# Editing a nanobody against a Thermotogae endoribonuclease

Target, an endoribonuclease from Thermotogae (possibly a single domain of it): MKKIHNPEGVPQPIGPYSISNIFENLIFLSGQLPVENGELIKGDIKKETELIIKNIKTILETAGSSLDCVLKTTVFLKNMDDFGDMNEIYGKYFKNNPPARSAIQVAKLPKDSDIEIELIAYKK

Starting binder, a nanobody (VHH): EVQLVESGGGLVQPGGSLRLSCAASGSISSISAMAWYRQAPGKGRELVAGILYDGSTNYADSVKGRFTISRDNAKNTLYLQMNSLRPEDTAVYYCAFEEDAYAPPNAIDYWGQGTLVTVSS

Predicted starting complex, target first:
């Protein structure tokens, strides 16, 4: 019934979570951090947002989905003052028929990251 | 902050055993998960075995019943006991430490440099 989906070339996590889970045609994706070549990027929210969305796109495509199939995003920001810059980049990828969205400021993110994005999508 | 050094790799015949060690230097008080990964030639790194701060473990299906992960907190050392080794277990083995078990993939905080295990006749 529920199926775990790990993208090609991404190591299975150590912790008690899946990269994504698929139930019927719904995809539940774990929160993504702005990682490039194994390193967490900090201090540049526009680059960080774009990295996360590109990583999300790759994960969704390996699951038979796409950015156009995203239903809901949740954006976690360390600092809400970054919202405008985050939103500028976010809008480049989610302009047409955008998903439902929550955006919130949090006290701290894993790895002391500036941003994390999770989402729900569907398979084509 | 944390530096990881693996040891215990080598050449072994099928059916043999090896014990890998990963010594950590620096403070590991923030580490919530520890694991062994391996990488065969031309392949990506795969999780072999993991252990969380509460002691719970997980294993790749290919090694269940043959490999045992353990740690010695007094020595800041992670171990992998590998029994009934097969040629398919040939790989460079890496230890990995993670500060937040919730981190997404490719966000492992500390990697060792790797130790080669070769299983052949």
């Amino acid at each position: 019934m529920k199926k775990i989906h790990n993208p090609e070339g991404v190591p299975q996590p150590i912790g008690p979570y899946s990269i994504s889970n698929i139930f019927e045609n719904l995809i539940f994706l774990s929160g993504q951090l702005p990682v490039e070549n194994g390193e967490l990027i900090k201090g540049d929210i526009k680059k960080e947002t774009e990295l996360i969305i590109k990583n999300i796109k790759t994960i969704l495509e390996t699951a038979g989905s796409s950015l156009d199939c995203v239903l809901k995003t949740t954006v976690f920001l360390k600092n809400m003052d970054d919202f405008g810059d985050m939103n500028e980049i976010y809008g480049k990828y989610f302009k047409n028929n955008p998903p439902a969205r929550s955006a919130i400021q949090v006290a701290k993110l894993p790895k002391d990251s500036d941003i994390e994005i999770e989402l729900i999508a569907y398979k084509k | 902050e944390v530096q990881l050094v693996e040891s215990g790799g080598g050449l072994v015949q099928p059916g043999g055993s090896l014990r890998l060690s990963c010594a950590a230097s620096g403070s590991i008080s923030s580490i919530s998960a520890m694991a062994w990964y391996r990488q065969a030639p031309g392949k990506g790194r795969e999780l072999v075995a993991g252990i969380l701060y509460d002691g719970s473990t997980n294993y790749a299906d290919s090694v269940k019943g043959r490999f045992t992960i353990s740690r010695d907190n007094a020595k800041n050392t992670l171990y992998l006991q590998m029994n009934s080794l097969r040629p398919e277990d040939t790989a460079v083995y890496y230890c990995a430490f993670e500060e937040d078990a919730y981190a997404p993939p490719n966000a492992i905080d500390y990697w060792g440099q790797g130790t080669l295990v070769t299983v052949s006749s």

All structures and binding effects here are computed, not measured. Numbering runs sequentially along each chain, without an antibody scheme.

The binder initially grips target loops. Its Ala33, Ala35, Tyr37, Leu52 and Ile108 surround target Ile14, while its CDR3 loop also reaches target Tyr17, Gln32, Leu33 and Lys111. Each candidate is compared with its parent, the best design so far. Edited residues always belong to the binder.

## Tyr102 to Phe

Tyr102, in CDR3, has no steady contact with the target. Does its hydroxyl matter?

Result: The candidate scores level with the parent, which stays. Phe102 only grazes target Tyr17, and the hydroxyl appears dispensable.

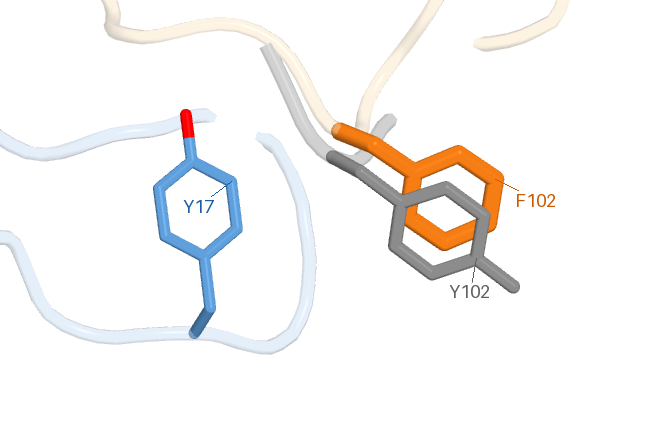
Tyr102 to Phe beside target Tyr17, with the old side chain gray, the new one orange and target residues blue. Each close-up shows one of several predicted models, with close polar atoms joined by dashes; the text counts only contacts that most of the models share.

## Pro104 to Asn, Ile108 to Met

In CDR3, Pro104 rests against target Gln32 and Leu33, and Ile108 against target Ile14. What happens with more flexible residues?

Result: The candidate is predicted to bind far more tightly and becomes the parent. The pose shifts. Asn104 meets target Tyr17, while Met108 keeps Ile14 and forms a backbone hydrogen bond with target Gly38. Binder Ala33 and Ala35 leave Ile14, but framework Tyr37 and Arg45 reach target Gly38 and Asn37, respectively. Engaging this additional loop may explain the gain, though neither edit is tested alone.

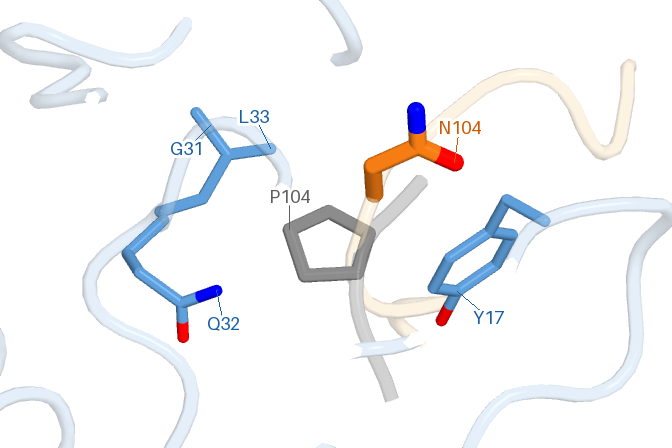
Pro104 to Asn, with target Tyr17, Gly31, Gln32 and Leu33.

## Glu98 to Gln, Asn104 to Lys, Asn106 to Gln

In CDR3, Glu98 forms a salt bridge with target Lys111, Asn104 touches target Tyr17, and Asn106 hydrogen-bonds to target Ile14, Gly15 and Tyr17. Can other polar residues substitute?

Result: The candidate scores far below the parent, with no reliable pose. Lost negative charge near Lys111 or crowding by longer side chains could be responsible.

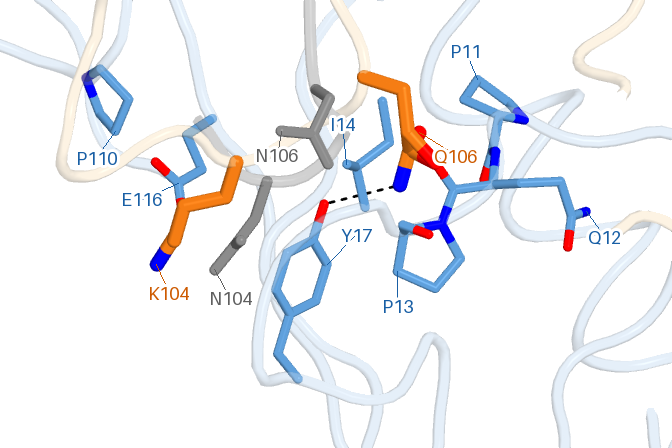
Asn106 to Gln and Asn104 to Lys, with target residues including Ile14 and Tyr17.

## Tyr102 to Asn, Pro105 to Leu

Tyr102 now brushes target Pro110, while CDR3's Pro105 nestles among target Pro11, Gln32, Leu33 and Val35. How does replacing both rings fare?

Result: The modelled interface deteriorates. Asn102 lies against Pro110, Leu105 moves to target Ile14 and Gly15, and binder Asn106 loses its hydrogen bond to Ile14. Proline may have held the loop in shape, though either edit could contribute.

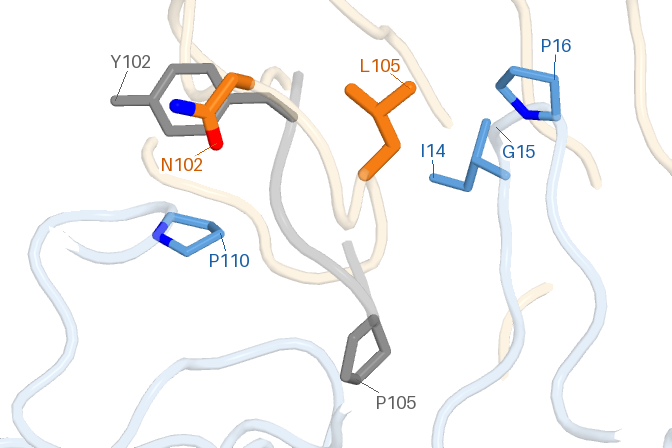
Pro105 to Leu and Tyr102 to Asn near target Ile14, Gly15, Pro16 and Pro110, with the old binder laid onto the new pose.

## Glu99 to His, Tyr102 to Val

CDR3's Glu99 hydrogen-bonds through its backbone to target Lys111, and Tyr102 skims target Pro110. Are these side chains replaceable?

Result: This is a poorer predicted binder. His99 retains the bond and Val102 grazes target Gly15. The contacts explain little, but removing an acid near Lys111 may cost electrostatic attraction.

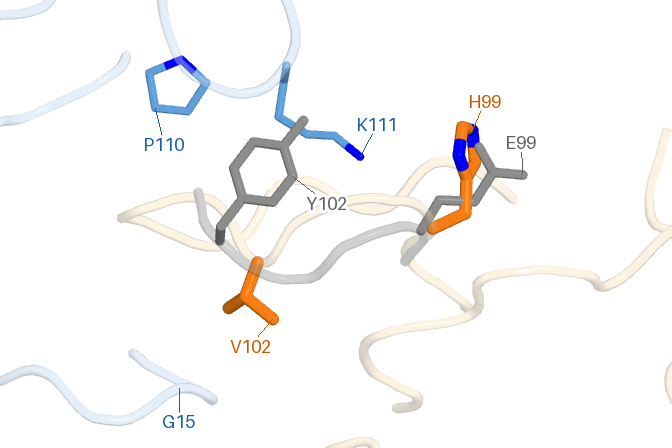
Glu99 to His and Tyr102 to Val, with target Gly15, Pro110 and Lys111.

## Met108 to Thr

Met108 touches target Ile14 and bonds to the backbone of target Gly38. What does a shorter, more polar residue do?

Result: Predicted binding is far weaker, and no pose is dependable. Threonine probably lacks the hydrophobic bulk that methionine, and isoleucine before it, offer Ile14.

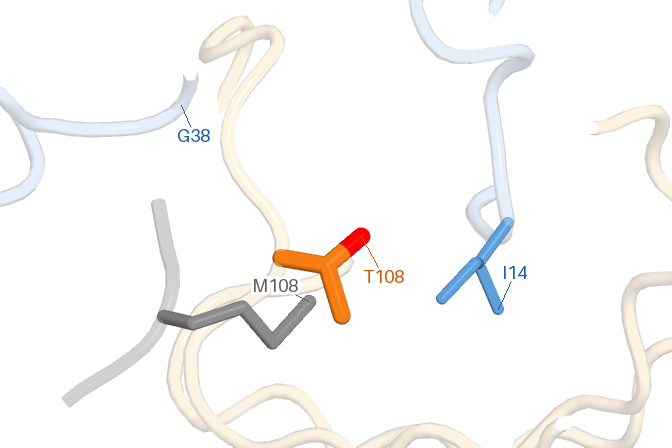
Met108 to Thr, with target Ile14 and Gly38.

## Glu99 to Lys

Glu99 contacts target Lys111 through its backbone. Does its charge matter?

Result: The candidate scores below the parent. Lys99 makes only glancing contact with Lys111. As with histidine, the loss fits a preference for negative charge near that lysine.

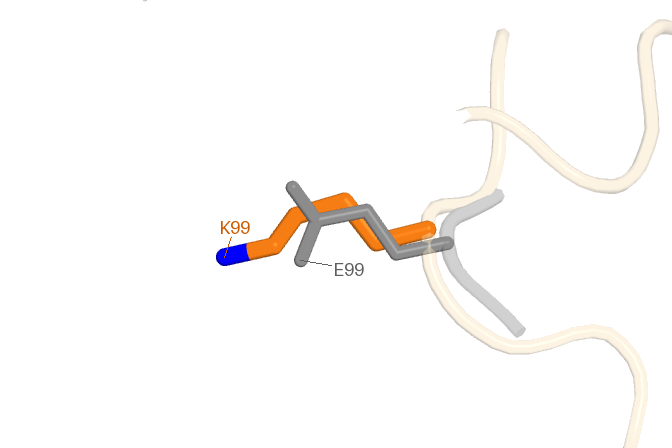
Glu99 to Lys, with no target residue close enough to be drawn.

## Gly50 to Arg, Ala103 to Leu, Ala107 to Leu

CDR2's Gly50 skims target Ile14. In CDR3, Ala103 and Ala107 both touch target Lys111, and Ala107 also hydrogen-bonds to it and meets target Leu40. What does added bulk do?

Result: The modelled interface deteriorates sharply, leaving no trustworthy pose. Crowding is plausible, although no single edit can be blamed.

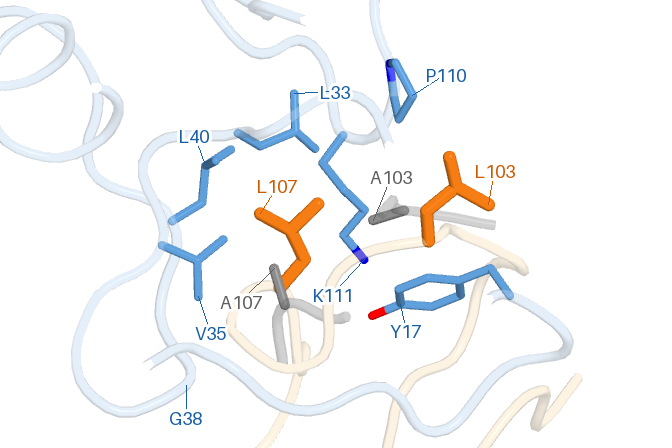
Ala103 to Leu and Ala107 to Leu, laid onto the parent's pose, with target residues including Leu33, Leu40 and Lys111.

## Asp100 to Asn

In this parent, CDR3's Asp100 has no lasting target contact. Does neutralizing it matter?

Result: The candidate is predicted to bind more weakly. Asn100 makes no steady contact either, but binder Glu98 loses its salt bridge to target Lys111. Asp100 may contribute indirectly, through charge or loop shape.

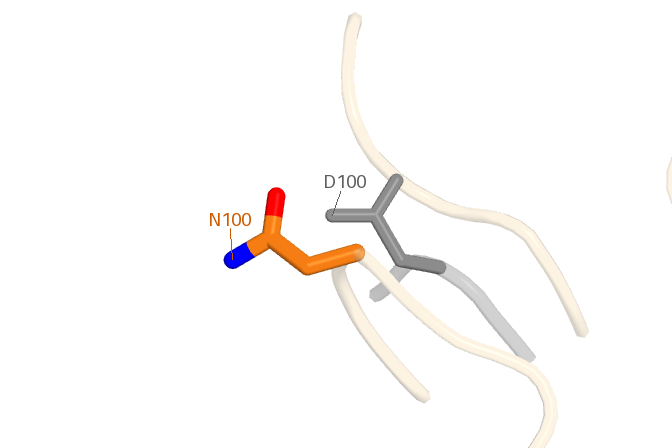
Asp100 to Asn, with no target residue near enough to be drawn.

## Tyr53 to Arg, Tyr102 to Leu, Asn106 to Pro

CDR2's Tyr53 has no steady target contact, Tyr102 brushes target Pro110, and Asn106 hydrogen-bonds to target Ile14, Gly15 and Tyr17. How does this combination compare?

Result: It is a better predicted binder and becomes the parent. Arg53 stays free, Leu102 grazes target Gly15 and Pro16, and Pro106 rests on Ile14 without asparagine's bonds. Binder Ala103 gains a backbone hydrogen bond to Tyr17, while binder Pro105 leaves target Gln32 and Leu33. Proline may stiffen the loop usefully, but the edits share the credit.

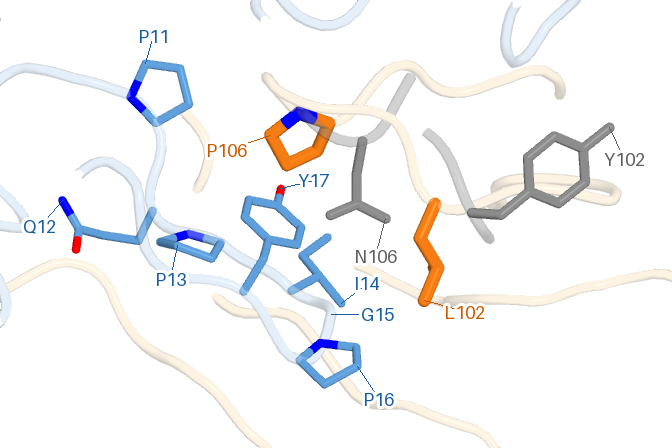
Asn106 to Pro and Tyr102 to Leu, with target Pro11 through Tyr17.

## Leu102 to Ile, Pro106 to Phe, Asp109 to Lys

Leu102 skims target Gly15 and Pro16, Pro106 touches target Ile14, and CDR3's Asp109 forms a salt bridge with target Lys111. What follows from changing both shape and charge?

Result: The candidate scores far below the parent and yields no convincing pose. Lys109 could repel Lys111, and Phe106 may be too large.

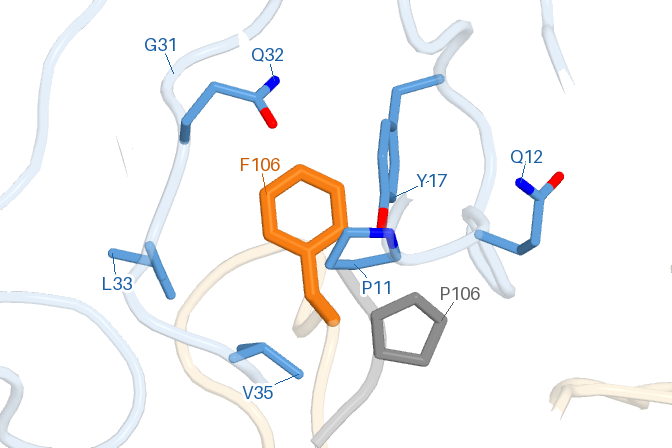
Pro106 to Phe, with target residues including Pro11, Tyr17 and Leu33.

## Asn58 to Ser

CDR2's Asn58 leans on target Pro13 and hydrogen-bonds to its backbone. How does a smaller polar residue compare?

Result: The modelled interface improves, and this candidate becomes the parent. Ser58 keeps the bond without pressing on Pro13, perhaps allowing an easier fit.

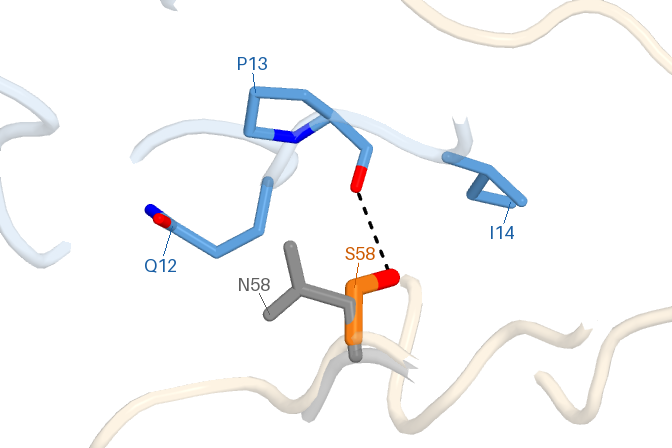
Asn58 to Ser, with target Gln12, Pro13 and Ile14.

## Ser58 to Gly, Ala103 to Pro

Ser58 bonds to target Pro13, while Ala103 bonds to target Tyr17 and touches target Lys111. What happens when backbone flexibility changes at both?

Result: Predicted binding weakens. Pro103 preserves alanine's contacts, but Gly58 loses Pro13. Binder Ala107 also loses its hydrogen bond to Lys111, although Glu98 gains a salt bridge there. Either missing bond may account for the decline.

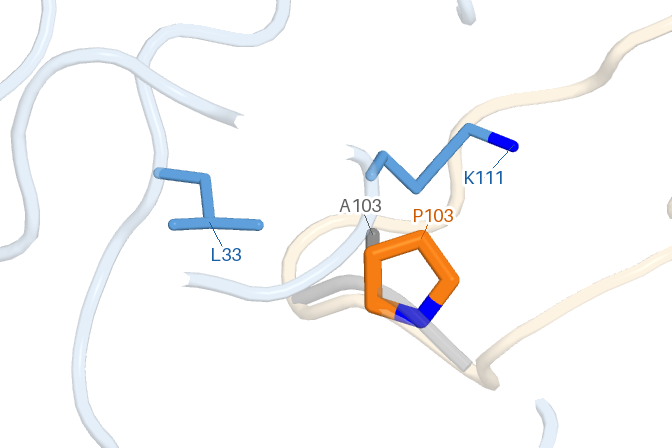
Ala103 to Pro, with target Leu33 and Lys111.

## Asp109 to Tyr

Asp109 pairs with the positive charge of target Lys111. Can an aromatic ring serve instead?

Result: This candidate is a poorer predicted binder. Tyr109 only brushes Lys111, and binder Ala107 loses its hydrogen bond to that lysine. A salt bridge from binder Glu98 apparently does not compensate.

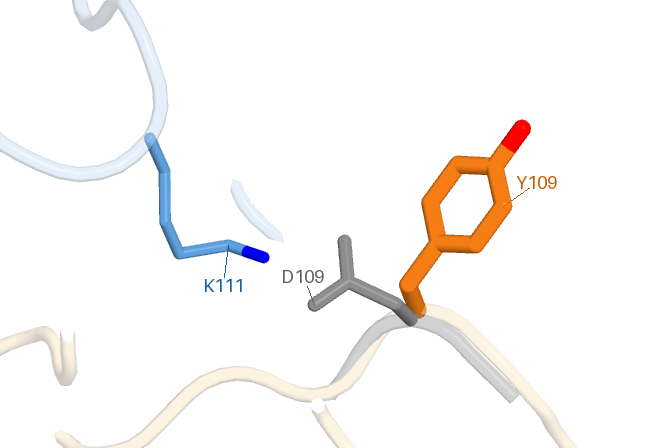
Asp109 to Tyr, with target Lys111.

## Ser58 to Pro, Glu98 to Thr, Asp109 to Glu

Ser58 bonds to target Pro13, while Glu98 touches target Lys111 and Asp109 forms a salt bridge with it. How do these replacements fare together?

Result: The candidate falls far below the parent in score. Glu109 keeps the salt bridge and Thr98 hydrogen-bonds to Lys111, but Pro58 trades the Pro13 bond for contact with target Ile14. Losing that bond and an acid may outweigh what remains.

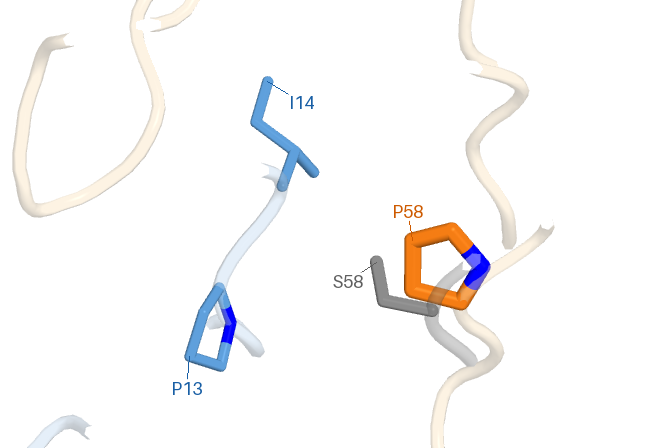
Ser58 to Pro, with target Pro13 and Ile14.

## Ala103 to Tyr

Ala103 sits against target Lys111, its backbone bonded to target Tyr17. What does a large ring do here?

Result: The candidate is predicted to bind far more weakly. Tyr103 keeps both contacts and adds target Leu33 and Pro110, but binder Ala107 loses target Val35 and its bond to Lys111, and binder Ala101 leaves Lys111. The ring probably displaces its neighbors.

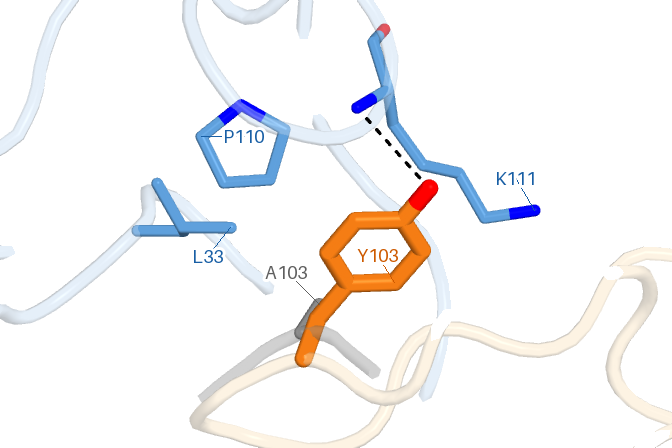
Ala103 to Tyr, with target Leu33, Pro110 and Lys111.

## What the target wants

The best design carries Tyr53 to Arg, Asn58 to Ser, Tyr102 to Leu, Pro104 to Asn, Asn106 to Pro and Ile108 to Met. It scores far above the start, with a confidently modelled interface.

Final binder: EVQLVESGGGLVQPGGSLRLSCAASGSISSISAMAWYRQAPGKGRELVAGILRDGSTSYADSVKGRFTISRDNAKNTLYLQMNSLRPEDTAVYYCAFEEDALANPPAMDYWGQGTLVTVSS

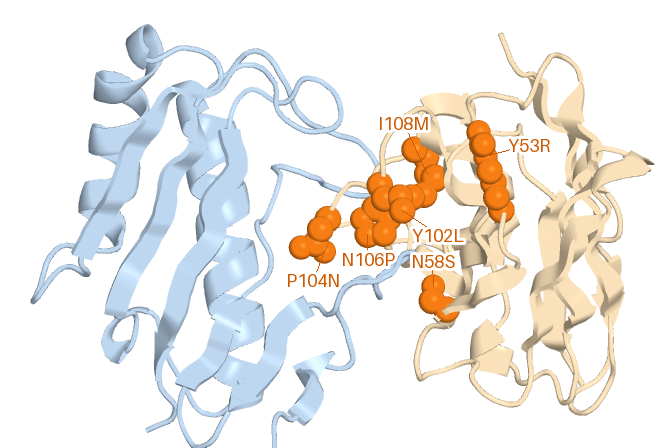
The final complex, with the target pale blue, the binder pale orange and side chains that differ from the start as orange spheres.

The predictions favor hydrophobic cover for target Ile14, here from binder Leu47, Leu52 and Pro106, and a small hydrogen-bonding residue, Ser58, beside target Pro13. Around target Lys111 they favor acids: binder Asp109 for the salt bridge, Glu99 and Asp100 despite their lack of direct charge pairing, and probably Glu98.

The favored CDR3 keeps small residues at 103 and probably 107, Pro105 against target Pro11 and Val35, and Asn104 against target Tyr17, Gly31 and Leu33, though most of these preferences rest on combined edits. Binder Met108 and framework Tyr37, Arg45 and Trp111 hold the target loop from Asn37 to Glu39.

The predictions argue against bulk at binder position 103, a short polar residue at 108, losing the hydrogen bond at 58, and neutralizing or reversing the acids of CDR3.